# Notebook: a nanobody against uS10 of Candidatus Nasuia deltocephalinicola

The target is small ribosomal subunit protein uS10 from Candidatus Nasuia deltocephalinicola.

Target sequence, possibly one domain of the protein: MKNIIRVYFIYYDFILLNKIIFKVKNLALDKKIKYTGPVFLPSKINRFAILRSPHVNKDSRDHFQIITHKRFIDFLDVNSYFILLLKDCFFFFGLDFKFKFLLNF

Starting nanobody, the first incumbent: QVQLVESGGGLVQAGGSLRLSCAASGITLSRYAMGWYRQAPGKERELVAGIYSVGDDTYYADSVKGRFTISRDNAKNTVYLQMNSLKPEDTAVYYCAAWDSRNPRIAYWGQGTQVTVSS

In silico complex, binder last:
């Protein structure tokens, strides 16, 4: 029975996201941890309106959007030491650390 | 009650060296991930160097790799940033930060120390 930890990379700045993914892949190679991915998930698009000028009614709005990029990497047979390294890495880059344990056979 | 205090900043000529210190009180740094960040006027704060909470692993931004060295002295509860071969573009306020990796995202920040590199 193997453990798999799916780690999520979610952020609006894809340049920063690529930097942390690159660092995380290098950490895995240095620690001889096998991984698959990154897998690209559908982006989240948040659309909202703001008023163009003061004193205009709410029907007169500009449309803006923020694109949130999402990826994950699955790490195989990780230990608590590697999880702490990942958590520290996410903290260095200012990203939330989110992961799930996956059931394996 | 937790304090991180940076020191060692100042004015230095290009090519010179400085050693920044980040002394902690109210926490034991040996259990924390530590980072040095810098922010130049009109720019966003950027990660310069980090030392992980476990092992001896470190991180350096490409712009400082080979010139800066982060280290930790657990007996003194202090983290250092040795900055060699300084360039004018290294001019910034430098901040240290500590993260408790064992608890949800508890972070502590220092107030910063100015580093000015003249040409």

All structures and outcomes below are computed, not measured: each effect on binding is a structure prediction model's reasonable guess.

## Ser53 in CDR2, facing Asp88

The first mutant carries S53D. In the incumbent, Ser53 sits in CDR2 and hydrogen-bonds to the target's Asp88 twice over, through its backbone and through its small hydroxyl side chain. The substitution puts a carboxylate there instead.

After S53D, the binder is predicted to bind much more loosely, and the incumbent stays. The model finds no placement it trusts, so there are no new contacts to read. The likely reason is charge: a second acid beside Asp88 should repel it.

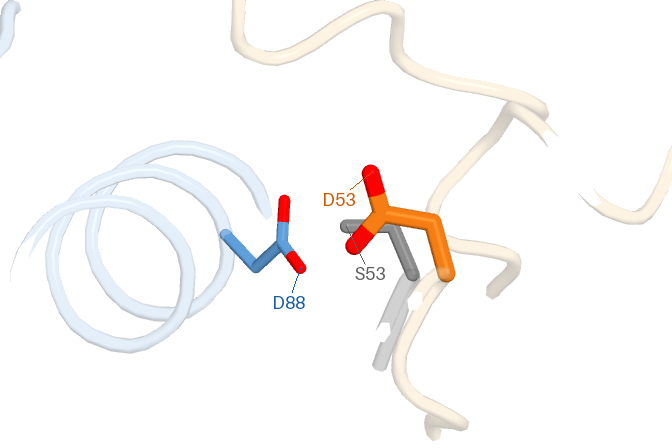
S53D, with the mutant laid onto the incumbent's pose and the target's Asp88 drawn; the old side chain is gray, the new one orange and the target blue. Only one of the repeated predictions is pictured each time, with dashes for its possible hydrogen bonds; the text goes by what most predictions agree on, which may be fewer bonds.

The next mutant places the opposite charge at the same position, S53R. The serine being replaced still has its two hydrogen bonds to Asp88.

Annotation on S53R: probably a worse binder, so the incumbent is kept. Arg53 does form a salt bridge with Asp88, and the backbone hydrogen bond survives. Elsewhere, however, the binder's Trp99 loses the target's Phe92 and Ser101 loses its hydrogen bond to Asp88. Perhaps the long side chain fits only by disturbing its neighbors, at a cost the new salt bridge doesn't repay.

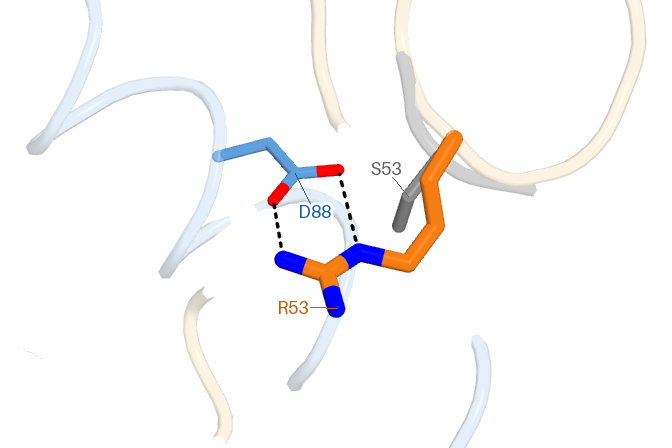
S53R, with the target's Asp88 drawn.

S53Y comes next, replacing the same serine and its paired hydrogen bonds with a large aromatic side chain that still ends in a hydroxyl.

The thing to know about S53Y is that it is predicted to weaken the interaction with the target severely. The incumbent stands. The model can't settle on a pose, so the fate of the Asp88 contact is unknown. Tyrosine keeps a hydroxyl but is far bulkier than serine, and size is the likelier problem.

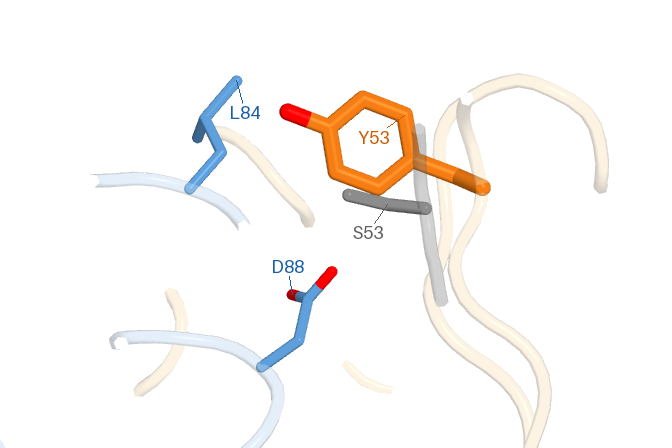
S53Y, with the mutant laid onto the incumbent's pose and the target's Leu84 and Asp88 drawn.

## Arg105 and Pro104 in CDR3

Attention moves to CDR3 with R105K. Arg105 lies against the target's Phe91 and Asp96 and forms a salt bridge with Asp96. Lysine keeps the positive charge on a differently shaped side chain.

When R105K is modeled, the complex with the target is predicted to be essentially unaffected; the incumbent is retained. Lys105 holds no lasting contact with the target, and Trp99 loses Phe92. Since the salt bridge disappears without a predicted penalty, it probably contributes little to binding here.

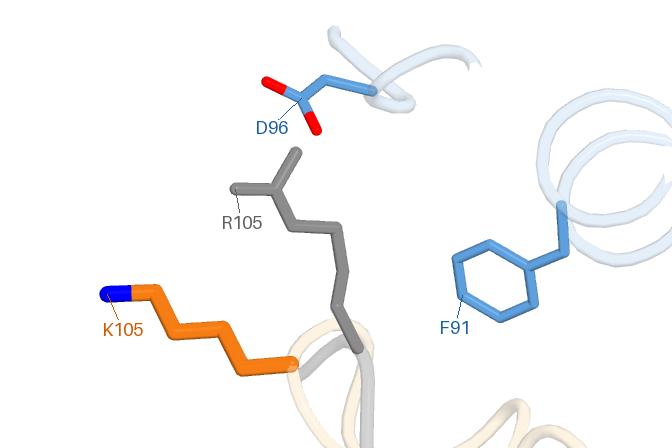
R105K, with the target's Phe91 and Asp96 drawn.

One position earlier in the loop, the mutant is P104G. Pro104 has no steady contact with the target, so this substitution changes the loop itself rather than a touching side chain.

The P104G change is predicted to help binding, and it becomes the new incumbent. Gly104 doesn't touch the target either. Around it, Tyr59 gains Phe92, Asp62 gains a salt bridge with Lys19, and Ile106 gains Phe91. In exchange, Ala33 loses Asp88, Tyr37 loses its hydrogen bond to the backbone of Phe92, and Tyr59 loses Lys23. Glycine is more flexible than proline, which may let the binder resettle, though the contacts alone don't prove it.

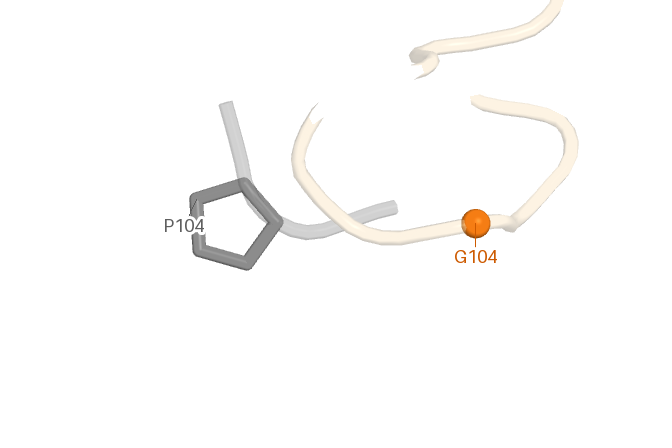
P104G, with the old binder laid onto the new pose and no target residue close enough to be drawn.

## Asp57, Tyr52 and the small residues beside them

On the P104G background, the next mutant is D57L. Asp57, in CDR2, touches the target's Leu27 and sits near Asp30, a like charge. In the starting design it also paired with Lys31. Leucine would remove the charge and offer a greasy side chain.

Per the run, D57L appears to compromise binding badly, and the incumbent holds. No dependable pose emerges. The nearness of Asp30 might have favored losing the acid, but leucine can't pair with Lys31, and that is a plausible reason for the loss.

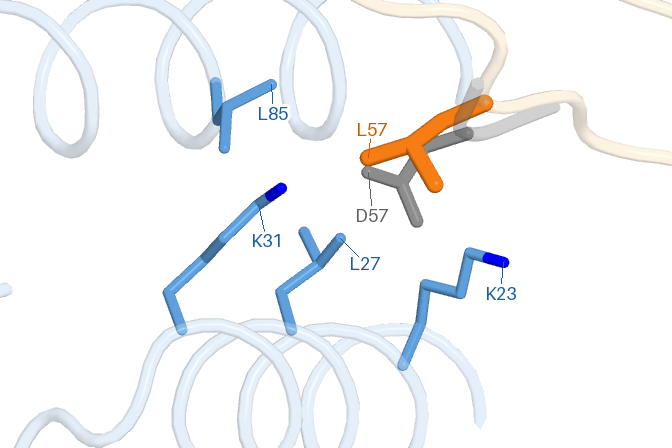
D57L, with the target's Lys23, Leu27, Lys31 and Leu85 drawn.

Y52I alters the broadest contact in CDR2. Tyr52 rests on four target residues: Leu85, Asp88, Cys89 and Phe92. Isoleucine stays hydrophobic but has no ring.

After Y52I, the binder is expected to bind far more loosely. The incumbent carries on. The prediction gives no reliable placement for Ile52. The probable cause is the missing aromatic ring, whose flat surface can cover several of these residues at once.

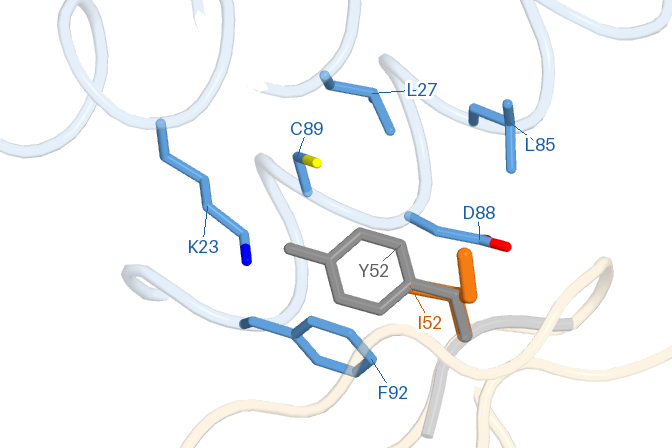
Y52I, with the target's Lys23, Leu27, Leu85, Asp88, Cys89 and Phe92 drawn.

In CDR1, A33I enlarges a small residue. Ala33 touches the target's Phe92 in the incumbent, and isoleucine would offer that ring more hydrophobic surface.

Annotation on A33I: probably a much worse binder, and the incumbent is unchanged. The model loses its confident pose, leaving no contacts to compare. Isoleucine suits a phenylalanine chemically, so the trouble is more likely bulk than polarity, with too little room for the larger side chain.

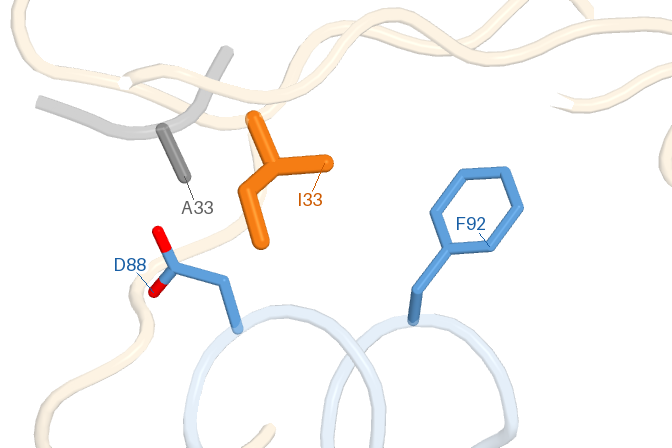
A33I, with the target's Asp88 and Phe92 drawn.

G50D adds a side chain where there was none. Gly50, in CDR2, only grazes the target's Phe92.

The thing to know about G50D is that it is predicted to weaken the interaction with the target drastically; the incumbent remains. Where Asp50 would sit is unresolved. Glycine takes up almost no space beside Phe92, and a plausible reading is that the added side chain is too large for the gap.

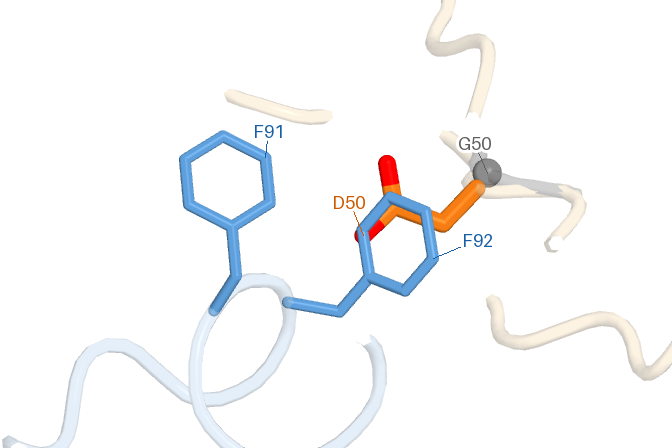
G50D, with the mutant laid onto the incumbent's pose and the target's Phe91 and Phe92 drawn.

Back at Tyr52, the mutant is Y52V. The incumbent's tyrosine still covers Leu85, Asp88, Cys89 and Phe92, and valine is a smaller, ringless hydrophobic replacement.

When Y52V is modeled, the complex with the target is predicted to be strongly destabilized. The incumbent stays in place. Again there is no pose worth reading. Valine has neither the ring nor the reach of tyrosine, so it probably leaves much of this patch uncovered.

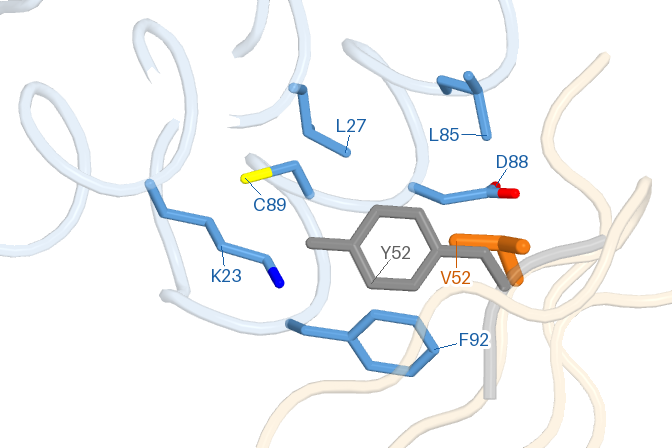
Y52V, with the target's Lys23, Leu27, Leu85, Asp88, Cys89 and Phe92 drawn.

Y52F makes a narrower change at the same position: the ring stays and only the hydroxyl goes. That hydroxyl has no hydrogen bond to the target among the incumbent's contacts.

The Y52F change is predicted to help binding, and the mutant becomes the incumbent, now P104G + Y52F. Phe52 keeps all four of tyrosine's partners and adds Lys23 and Leu27. Ala33 regains Asp88, Tyr37 regains its hydrogen bond to the backbone of Phe92, and Leu47 reaches Phe93. The contacts that Tyr59, Asp62 and Ile106 gained with P104G are lost. A less polar ring plausibly suits this largely hydrophobic patch better.

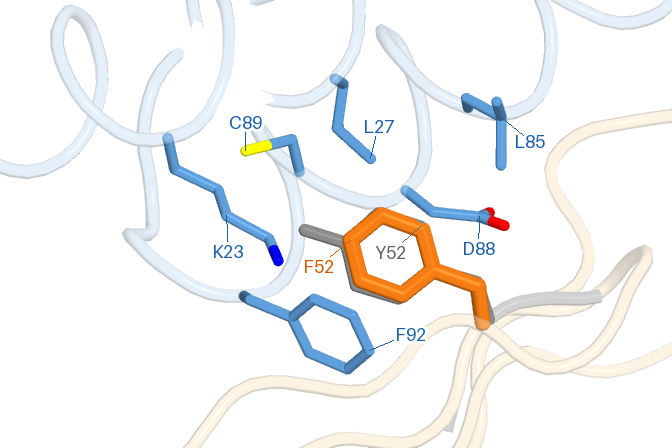
Y52F, with the target's Lys23, Leu27, Leu85, Asp88, Cys89 and Phe92 drawn.

## Trp99 and Arg102 in CDR3

W99A cuts a large aromatic side chain down to a methyl group. In the incumbent, Trp99 sits in CDR3 against the target's Phe91.

Per the run, W99A appears to boost binding, and the incumbent becomes P104G + Y52F + W99A. Ala99 still touches Phe91. Ala33 now reaches Phe91 as well, and Tyr37 lies against Phe92. The smaller side chain may let neighboring residues come closer to the two phenylalanines.

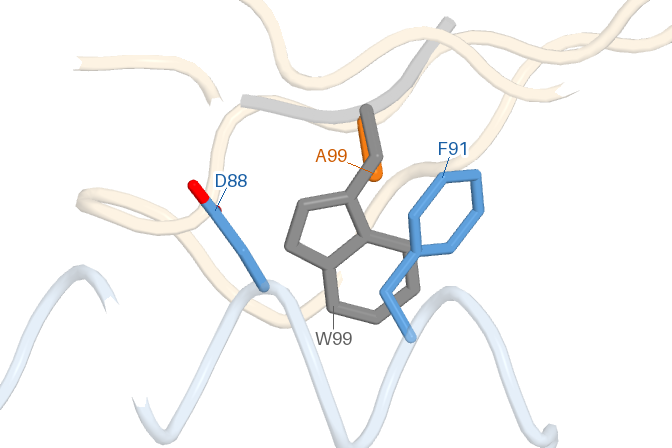
W99A, with the target's Asp88 and Phe91 drawn.

R102A makes a similar cut nearby in CDR3. Arg102 lies along the target's Leu84, with no salt bridge.

After R102A, the binder is predicted to bind more loosely, so the incumbent is kept. Ala102 makes no lasting contact with the target. Tyr37 also loses its contact with Phe92, and Ala107 loses Phe91. Alanine is probably too short to replace arginine's reach to Leu84.

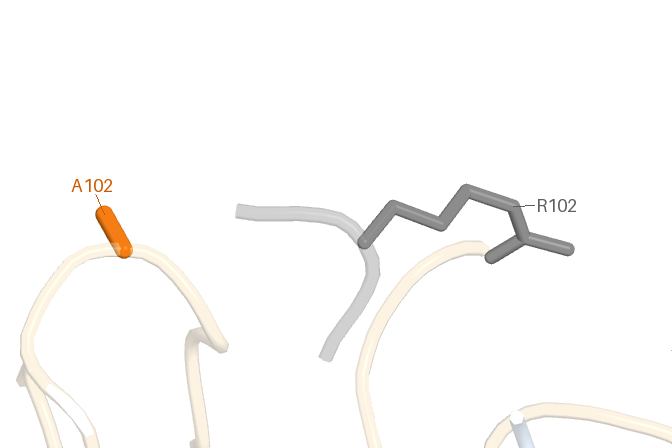
R102A, with the old binder laid onto the new pose and no target residue close enough to be drawn.

## CDR2 revisited

D57R reverses a charge. In the current incumbent, Asp57 touches Leu27 and forms a salt bridge with Lys31, while lying near the like-charged Asp30. Arginine could in principle pair with Asp30 instead.

Annotation on D57R: probably a far worse binder. The incumbent is retained. The model offers no convincing pose, so any pairing with Asp30 remains unseen. The simplest explanation is that arginine gives up the attraction to Lys31 and sets two positive charges near each other.

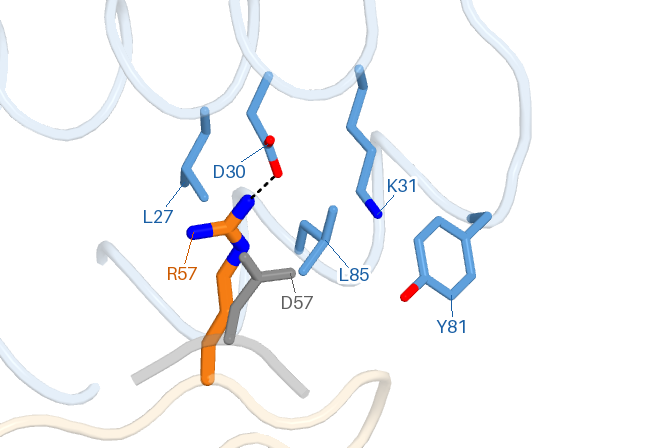
D57R, with the target's Leu27, Asp30, Lys31, Tyr81 and Leu85 drawn.

S53G removes the side chain of Ser53 altogether. The incumbent's serine still hydrogen-bonds to Asp88 through both its backbone and its hydroxyl side chain.

The thing to know about S53G is that it is predicted to weaken the interaction with the target, and the incumbent stands. Gly53 keeps the backbone hydrogen bond but can't make the side-chain one. Tyr37 also loses Phe92. The missing hydroxyl is a likely contributor.

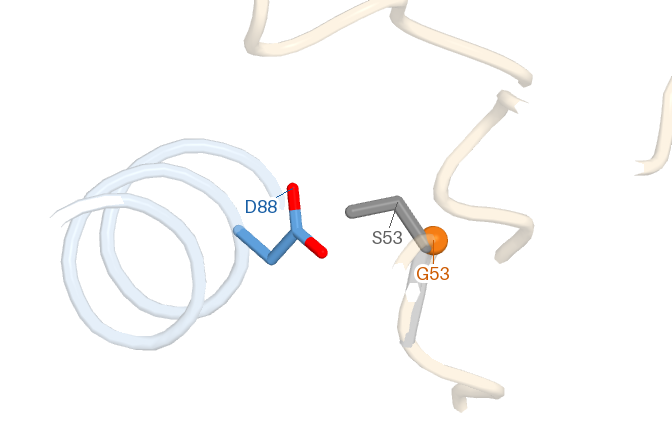
S53G, with the target's Asp88 drawn.

G50S places a small hydroxyl side chain at Gly50, which still has only a marginal contact with Phe92.

When G50S is modeled, the complex with the target is predicted to be severely destabilized, and the incumbent is unchanged. No firm pose is available. Serine is small and uncharged, so even modest bulk may be too much here.

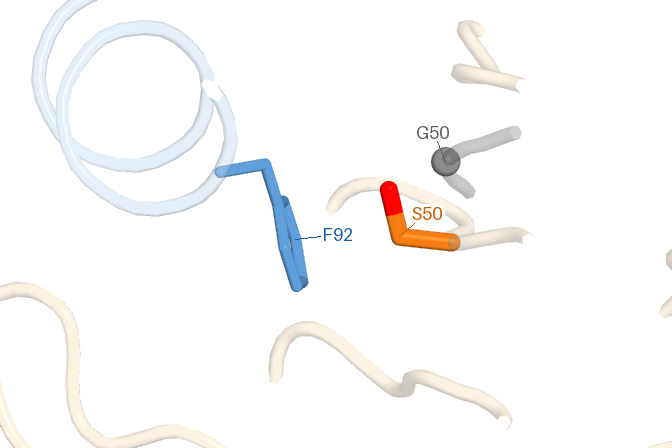
G50S, with the target's Phe92 drawn.

F52L keeps a hydrophobic side chain at position 52 but removes the ring. Phe52 currently covers Lys23, Leu27, Leu85, Asp88, Cys89 and Phe92.

The F52L change is predicted to hurt binding greatly; the incumbent remains. The model doesn't commit to a pose. Leucine is hydrophobic too, so the lost aromatic surface is the likelier cause.

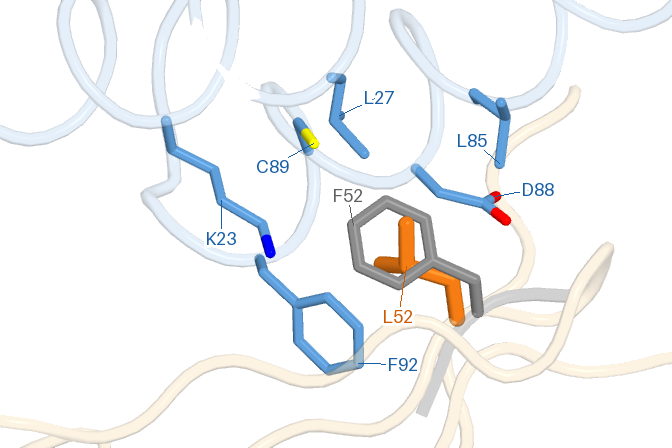
F52L, with the target's Lys23, Leu27, Leu85, Asp88, Cys89 and Phe92 drawn.

G50E brings a longer, acidic side chain to Gly50, beside Phe92 and in the neighborhood of Asp88.

Per the run, G50E appears to compromise binding heavily. The incumbent is kept, and the mutant's contacts can't be assigned. Bulk is again a sufficient explanation, and a negative charge near Asp88 may add to it.

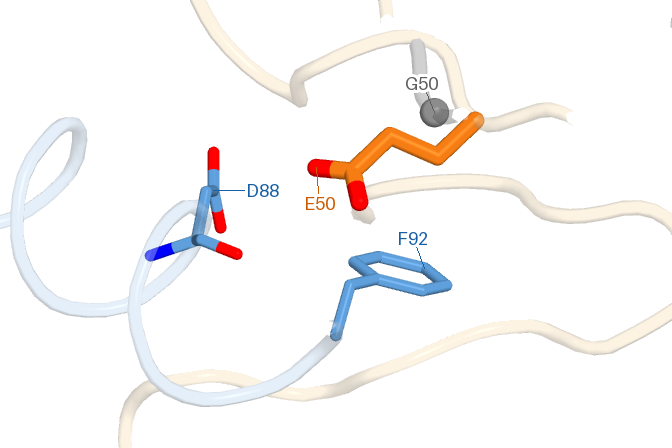
G50E, with the target's Asp88 and Phe92 drawn.

G50W puts the largest aromatic side chain at the same glycine, where it might stack against the target's phenylalanines.

After G50W, the binder is predicted to bind much more loosely, and the incumbent stays. No stable placement is found, so stacking is never seen. Tryptophan's size is the probable obstacle.

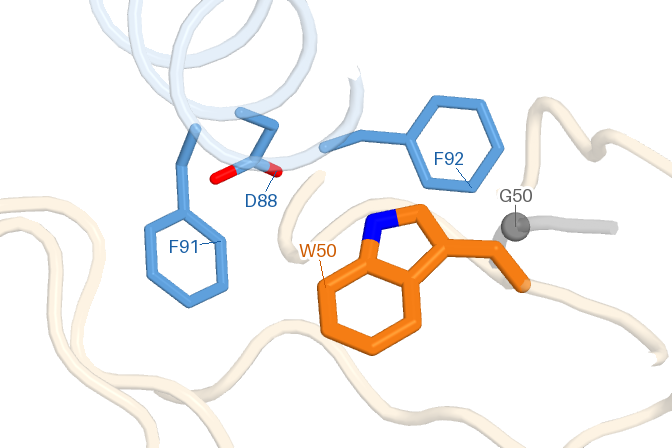
G50W, with the target's Asp88, Phe91 and Phe92 drawn.

## The assembled interface

The overall best is the starting design with P104G + Y52F + W99A. It is predicted to be a far better binder than the start, with a confidently modeled interface.

Final nanobody: QVQLVESGGGLVQAGGSLRLSCAASGITLSRYAMGWYRQAPGKERELVAGIFSVGDDTYYADSVKGRFTISRDNAKNTVYLQMNSLKPEDTAVYYCAAADSRNGRIAYWGQGTQVTVSS

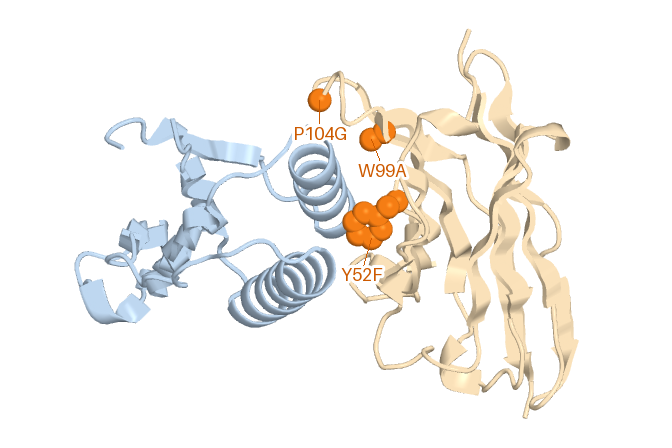
The whole final complex, with the target pale blue, the binder pale orange and the side chains that differ from the start shown as orange spheres.

## What this target wants from a binder

The target offers a mostly helical surface: a hydrophobic patch around Leu85, Cys89, Phe91, Phe92 and Phe93, edged by charged residues such as Lys31 and Asp88. The predictions favor a binder that covers the patch with a well-placed ring and meets the charges with small, complementary groups.

Position 52 carries the broadest contact and needs an aromatic ring. Phenylalanine is favored over tyrosine, while isoleucine, valine and leucine all fare far worse in the model, so hydrophobicity alone isn't enough.

Position 53 favors serine, small and able to hydrogen-bond to Asp88 by both routes. Glycine loses one of them, arginine gains a salt bridge yet still ranks lower, and aspartate and tyrosine do worst.

Position 57 favors aspartate, probably for its attraction to Lys31; neither the neutral nor the positive replacement is tolerated in the model.

Positions 50 and 33 favor staying small. Every side chain tried at Gly50 is strongly disfavored, whether small, acidic or aromatic, and so is the one enlargement tried at Ala33.

In CDR3, the predictions favor alanine over tryptophan at 99 and glycine over proline at 104, although the benefit at 104 comes without any direct contact. Arg102 is worth keeping for its reach to Leu84. Arg105 looks replaceable by lysine, though that was tried only in the starting design.

Tyr37, Leu47, Val54 and Tyr59 also touch the target in the final model, but none was varied, so their importance remains open. What the predictions advise against is clearer: bulk at positions 33 and 50, an acid facing Asp88 from position 53, and loss of the ring at 52 or the negative charge at 57.